Mutations in a minibinder designed against a DNA gyrase inhibitor

The starting design was an 89-residue minibinder, rich in β-strands, that could not be placed reliably on its target, the DNA gyrase inhibitor of Pseudonocardia sulfidoxydans. All structures and effects on binding described here were computational predictions, not measurements.

Target sequence: MGITYIAAPHVTQRPAQPYIFTTREVTTTTIGEIADRIPELLGWLAGRGITPAGAPFLRYLTVDTDGKLLVEAGVPVAEPVEGDENVDVGVLPAGRYAGLTHRGHPDELVQATTELQAWADEQGLTVDRTHDGRWSCRLELFHTHPAEVPIDAWVTELAFELAD

Starting design: SHYFLYVPLKVGDEFTLKYYNLTVKFVEDEDGNYYLVFYLNGKEVARLELEIDEDTEAKVYFMLDPDKKIVTVFVFVDGKAYVLEFQLN

Modelled complex:
Amino acid sequence: MGITYIAAPHVTQRPAQPYIFTTREVTTTTIGEIADRIPELLGWLAGRGITPAGAPFLRYLTVDTDGKLLVEAGVPVAEPVEGDENVDVGVLPAGRYAGLTHRGHPDELVQATTELQAWADEQGLTVDRTHDGRWSCRLELFHTHPAEVPIDAWVTELAFELAD
Amino acid sequence: SHYFLYVPLKVGDEFTLKYYNLTVKFVEDEDGNYYLVFYLNGKEVARLELEIDEDTEAKVYFMLDPDKKIVTVFVFVDGKAYVLEFQLN
Repeated sequence: MGITYIAAPHVTQRPAQPYIFTTREVTTTTIGEIADRIPELLGWLAGRGITPAGAPFLRYLTVDTDGKLLVEAGVPVAEPVEGDENVDVGVLPAGRYAGLTHRGHPDELVQATTELQAWADEQGLTVDRTHDGRWSCRLELFHTHPAEVPIDAWVTELAFELAD
Repeated sequence: SHYFLYVPLKVGDEFTLKYYNLTVKFVEDEDGNYYLVFYLNGKEVARLELEIDEDTEAKVYFMLDPDKKIVTVFVFVDGKAYVLEFQLN
């Protein structure tokens, strides 16, 4: 049986989104090292009384064929803020994205990623990435629906910026 | 590694981490005061008194460390931020 989607693959328009972040080179087996920076970013915002604008996320900048990844851990904010020596600031690009929202265990996200790319190809959409693995904006957003407890009911959104 | 849950709540809402039996309730009392109240194993273990209006949204981030059995909760509401930490069973 297939995996479960709260939102099946679709196109959406996203506004420009200010965010704070930190960046790390990781591998598929060490991606927890960048994901574990999300609590530090939330703590940084809390210490400054800055309200985040939504779900925390990973932004994949490069995905090498030899398994090296350049990944940001990020938290959206409503308005641009000043960073410091530990926290960088940026803006997620406005534009069209191919996206889906998955419900289930995070181990299913490799398949969900493959299905989103296959869907985009089938629709004739061009994802904004280079052949050598540089992505304009590839996001993995960590949502939760109220009353969700088990890891196999977790809600994760995927988004790939499209070339226009 | 941490697991992350983002839960927006409004007055009258509640959310439970069922596996850990940790509940947060966004409540108004008889005098019109607003709270976020936290229950662990059915027992109140914390509350935040909030100076807000009825339509205010609380953004709650649960960060779970299953190895240490700790949940850290960041609450952002009405321009204020709170950090709570609960030791789980």

Each variant was made from the template, meaning the best design up to that point. All mutations were in the binder.

Relative to the starting template, Y61L+L64D gave a poorer predicted binder. It removed an aromatic ring from strand 6 and added aspartate, which generally suits strands poorly, but neither design had a reliable pose from which to trace the cause.

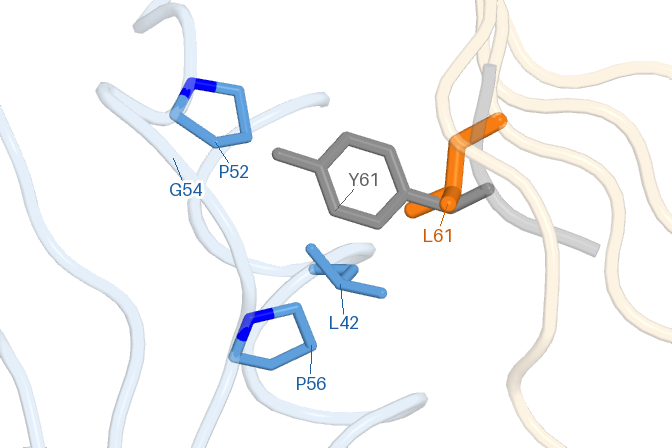
Y61L near target L42, P52, G54 and P56, with the old side chain in gray, the new one in orange and target residues in blue. Here and below, any dashes link polar atoms that lie close in one sampled model; the description keeps to bonds found in a majority of the models.

The F4M+F76L variant seemed, in the predictions, to bind less strongly than the template. Strands 1 and 7 each traded a ring for an aliphatic side chain, and the binder's position remained uncertain.

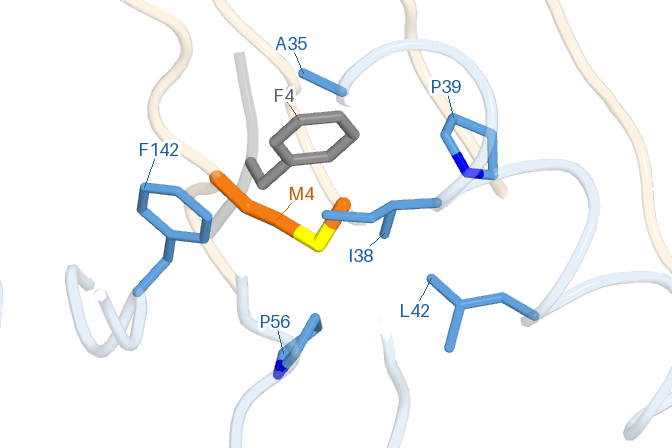
F4M near target A35, I38, P39 and F142.

Swapping in Y6F+K59E weakened predicted binding. Strand 1 lost a hydroxyl and a charge on strand 6 was reversed, again with no dependable contacts to explain the result.

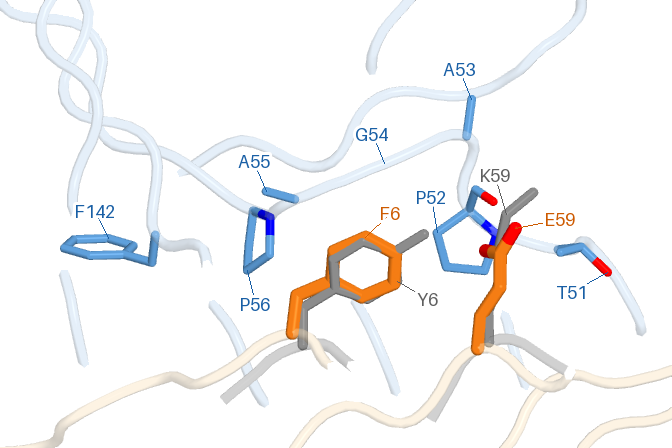
Y6F and K59E near target residues T51 to P56 and F142.

Compared with the template, S1A+L5I+Y6S+L17Y made a poorer modelled binder. The mutations altered the N-terminus and the first two strands, removing one aromatic ring and adding another, but no defined interface emerged.

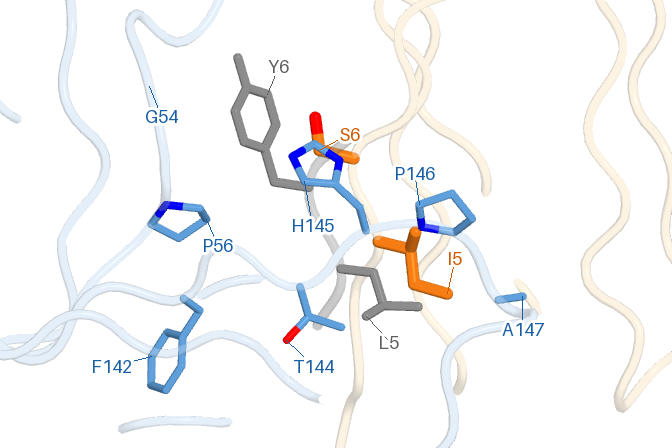
L5I and Y6S near target G54, P56, F142 and T144.

The S1A+M63F variant was predicted to bind more strongly and became the template. The binder now had a defined pose, with F63 on strand 6 resting against P39 in a target helix, while A1 made no consistent contact. Aromatic rings pack well against proline, so M63F was the likelier contributor, although it was not tested alone.

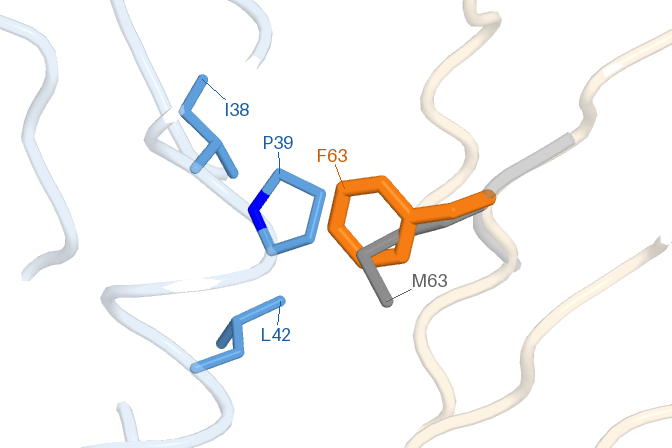
M63F near target I38, P39 and L42.

With F4L+F15Y+Y61A swapped in, predicted binding ended up far weaker. In the template, F4 lay against target A35, I38, P39 and F142, and F15 against target P146 and V149. Y61 contacted target L42, P52, G54 and P56 and hydrogen-bonded to the G54 backbone. The variant had no reliable pose, plausibly because smaller residues at positions 4 and 61 left two largely nonpolar patches underfilled.

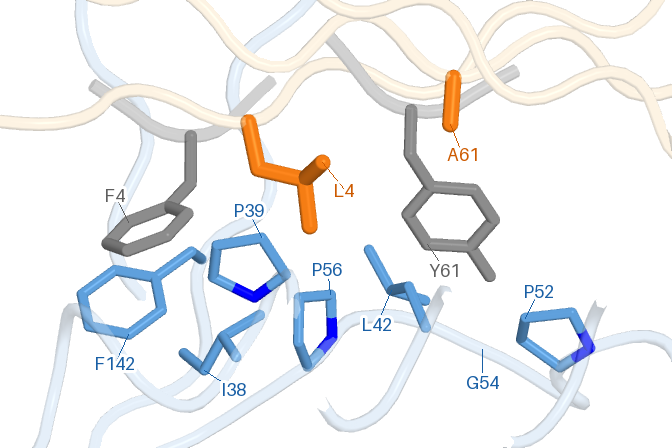
F4L and Y61A near target I38, L42, P52, G54 and F142.

Relative to the template, L5M+A81Q gave an equivalent predicted binder and was not retained. On strand 1, residue 5 exchanged its contact with target T144 for one with W154. On strand 8, Q81 kept alanine's contact with target A46 and also reached G49. Both longer side chains appeared to fit, without any net benefit.

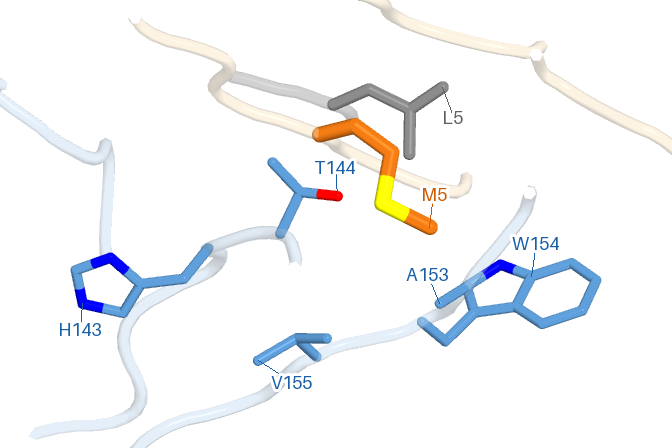
L5M near target H143, T144 and W154.

The L5M+Y61Q variant appeared, as modelled, to bind far less strongly than the template. Its placement became uncertain, leaving no support for the contact of residue 5 with target T144 or those of residue 61 around target G54. Because L5M had been tolerated alongside A81Q, suspicion fell on Y61Q: glutamine can form hydrogen bonds but lacks a broad ring to cover leucine and proline.

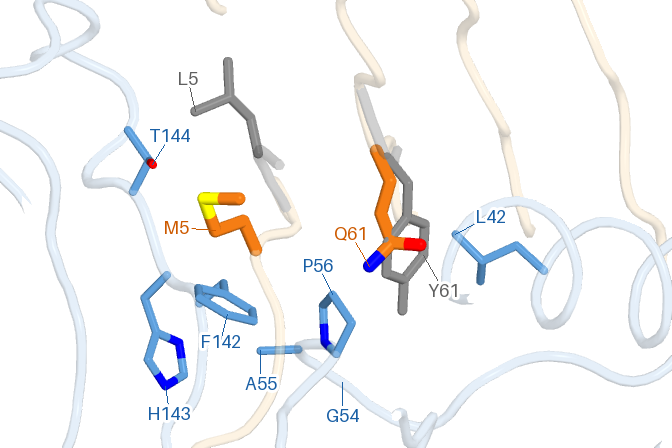
Y61Q and L5M, laid onto the earlier design's pose, near target L42, G54, P56 and T144.

Introducing K59A+F74A+A81P left a much weaker predicted binder. K59 had lain along target P52 and A53, F74 against target P39, L42 and G43, and A81 against target A46. The variant could no longer be placed reliably. Two truncations probably removed useful packing, and proline, which has no backbone NH, may also have disturbed strand 8.

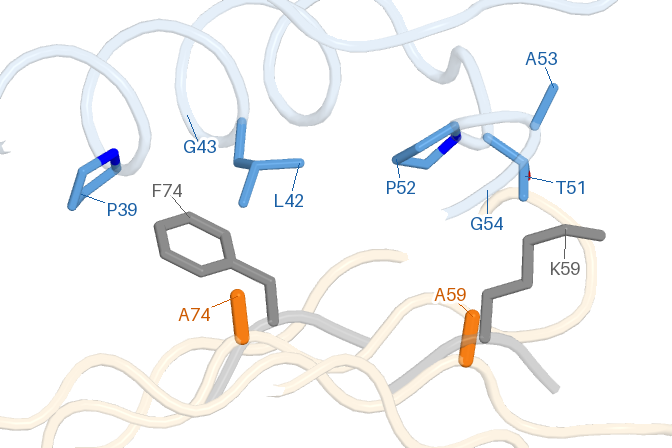
F74A and K59A near target P39, L42, G43, P52 and A53.

Against the template, Y3H+F4Y+Y6W produced a poorer computed binder. These strand 1 residues had each met a different patch: Y3 at target I151 and W154, F4 at the target helix and F142, and Y6 at target G54 and A55. All three stayed aromatic, yet the pose became uncertain, suggesting that ring size or polarity mattered at one or more of them.

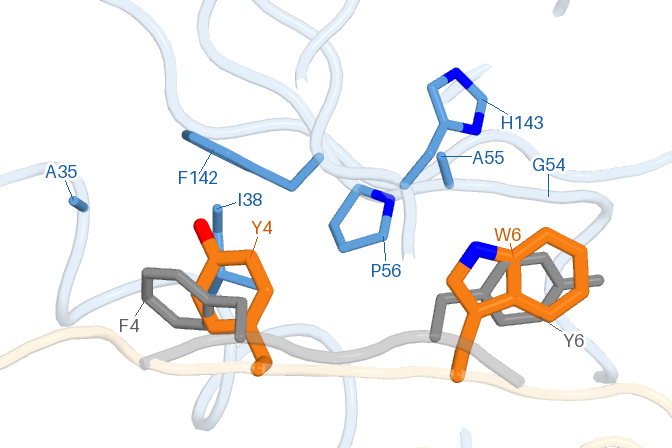
F4Y and Y6W near target I38, G54, A55 and F142.

The L5M+E14V+L17F variant was expected to bind more strongly than the template and replaced it. M5 kept leucine's contact with target T144 and added W154, whose ring is a favorable partner for methionine sulfur. On strand 2, V14 grazed target A147, where glutamate had made no lasting contact, and F17 lost leucine's marginal contact with target V149. These small changes did not fully explain the gain, particularly as L5M had brought none when paired with A81Q.

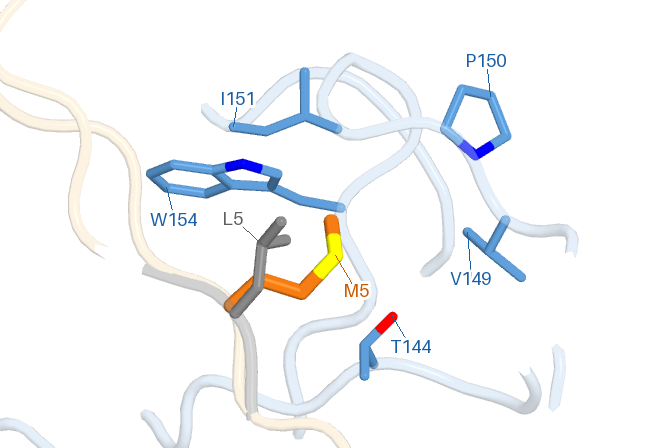
L5M near target T144, I151 and W154.

Swapping in Y19F+Y61L+F76M made predicted binding far weaker. Y19, in a loop, had only brushed target D152, but F76 had covered target L42, L45, A46, T51 and P52, sharing L42 and P52 with Y61. No reliable pose remained. Losing both rings from this patch, along with the Y61 hydrogen bond, was the probable cause.

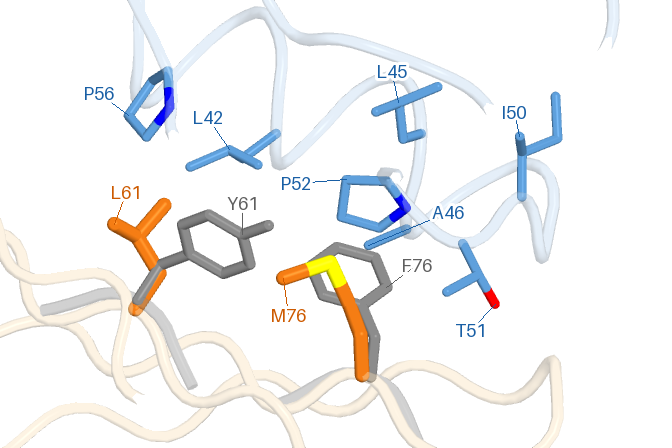
F76M and Y61L, laid onto the earlier design's pose, near target L42, L45, A46 and P52.

Compared with the template, F15L+F17W yielded a binder of similar predicted strength and was not carried forward. L15 rested on target P146, replacing the faint contacts of F15 with target T144, A147 and V149. Unlike F17, W17 engaged target V149, both by packing and by a hydrogen bond to its backbone, and binder V7 also reached target P146. The added contacts did not amount to a better design.

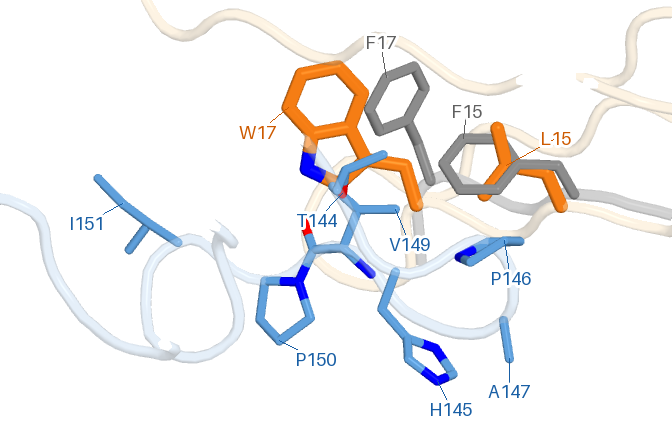
F15L and F17W near target residues T144 to I151.

In the predictions, the Y61F+F74V variant seemed to bind much less strongly than the template. Phenylalanine kept the ring at position 61 but lacked the hydroxyl that could bond to target G54, while valine offered less surface than F74 to target P39, L42 and G43. The pose became unreliable, and either mutation, or both, could have been responsible.

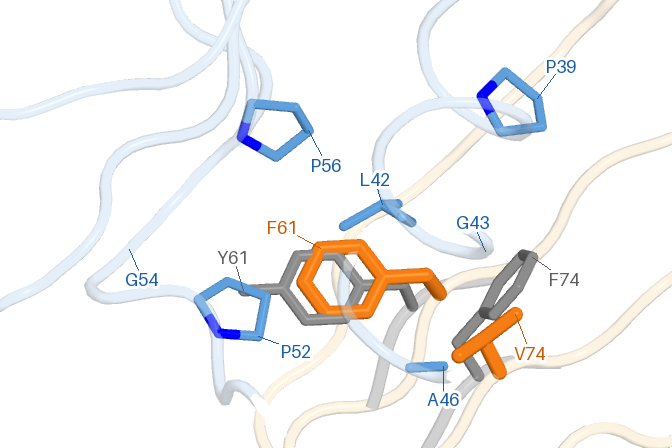
Y61F and F74V near target P39, L42, G43 and G54.

With F15R+Y19K+Y82F+V83I in place, the design ended up a far stronger predicted binder and became the template. Where F15 had skimmed the target loop, R15 hydrogen-bonded to the backbone of target H145 and E148 and lay against I151. The K19 backbone bonded to target D152, which Y19 had only grazed. I83 firmed up valine's slight contact with target A46, and residue 82 had no consistent contact before or after. Binder Y6 lost a backbone-to-backbone hydrogen bond with target T144. Arginine's reach and multiple donors suit exposed loop carbonyls and may have contributed, but the mutations were not tested separately.

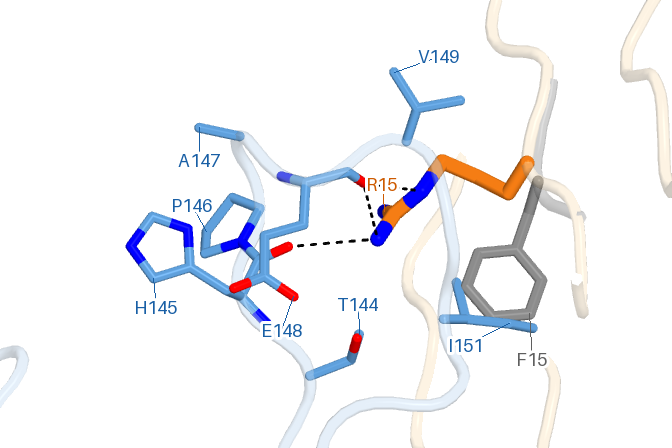
F15R near target H145, E148, V149 and I151.

Relative to this template, F4W+K18E+F62M+F63L made a far poorer predicted binder. W4 retained the contacts with target I38 and F142 and added P56, and binder K59 gained a hydrogen bond to the target P52 backbone. However, L63 touched only target P39, whereas F63 had also covered I38 and L42. E18 merely brushed target V149, giving up lysine's packing against target P150 and its backbone hydrogen bond to D152. Residue 62 made no stable contact in either form. Thinner coverage of the helix and a negative charge near target D152 may have outweighed the gains.

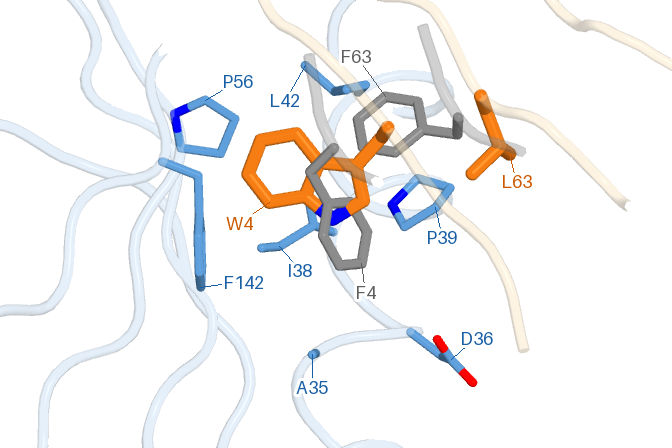
F4W and F63L near target I38, P39, L42, P56 and F142.

The K59V+Y61A+F63I variant was computed to bind far less strongly than the template. These three residues on one face of strand 6 had spanned the target from I38, P39 and L42 in the helix to P52, A53, G54 and P56 in the following loop. Their shorter replacements probably could not cover that surface, and no dependable pose was found.

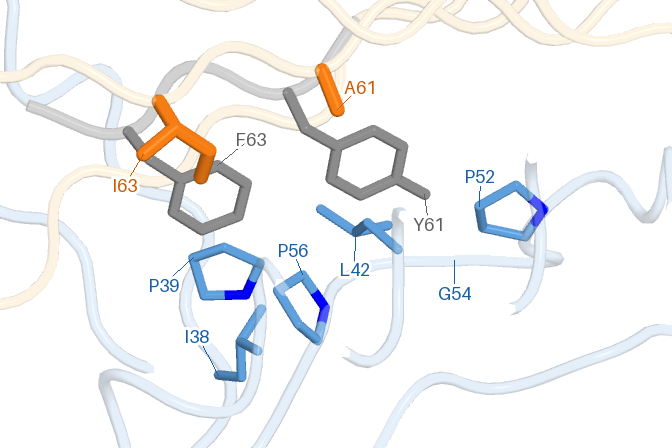
F63I and Y61A near target I38, P39, L42, P52 and P56.

The best design overall carried S1A+L5M+E14V+F15R+L17F+Y19K+M63F+Y82F+V83I. It had a confidently modelled interface and was predicted to bind far better than the starting design.

Final design: AHYFMYVPLKVGDVRTFKKYNLTVKFVEDEDGNYYLVFYLNGKEVARLELEIDEDTEAKVYFFLDPDKKIVTVFVFVDGKAFILEFQLN

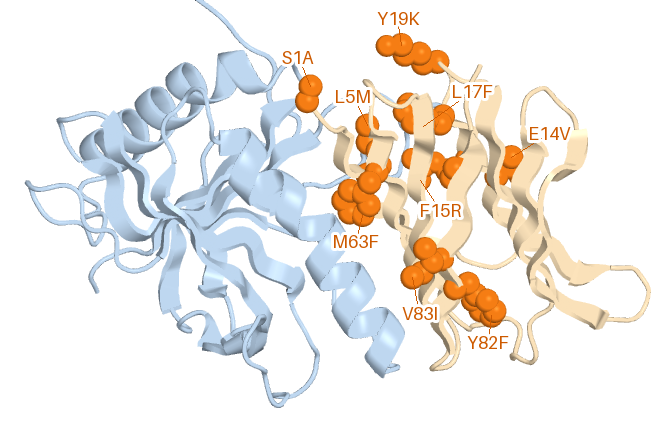
The final complex, with the target in pale blue, the binder in pale orange and side chains that differ from the start as orange spheres.

The predictions favored an aromatic binder face against the target's helix and the loop after it. Binder F4 covered target I38 and F142, while binder F63, F74 and F76 followed the helix from I38 to A46, with A81 and I83 adding aliphatic packing at its end. Binder Y61 supplied both a ring against target L42, P52 and P56 and a hydrogen bond to the G54 backbone, flanked by binder Y6 and K59. At the target loop from H145 to D152, the favored design relied more on hydrogen bonds, from arginine at binder position 15 and from the binder backbone at T16, K18 and K19.

The changes to avoid, by the same predictions, were shrinking the rings at binder positions 4, 61, 63, 74 and 76 and, more tentatively, replacing lysine at 18 or 59. Even aromatic exchanges at 4, 6 and 61 occurred only in poorer variants, whereas positions 5, 15 and 17 accepted several side chains. Because every variant combined mutations, these preferences for individual positions remained inferences.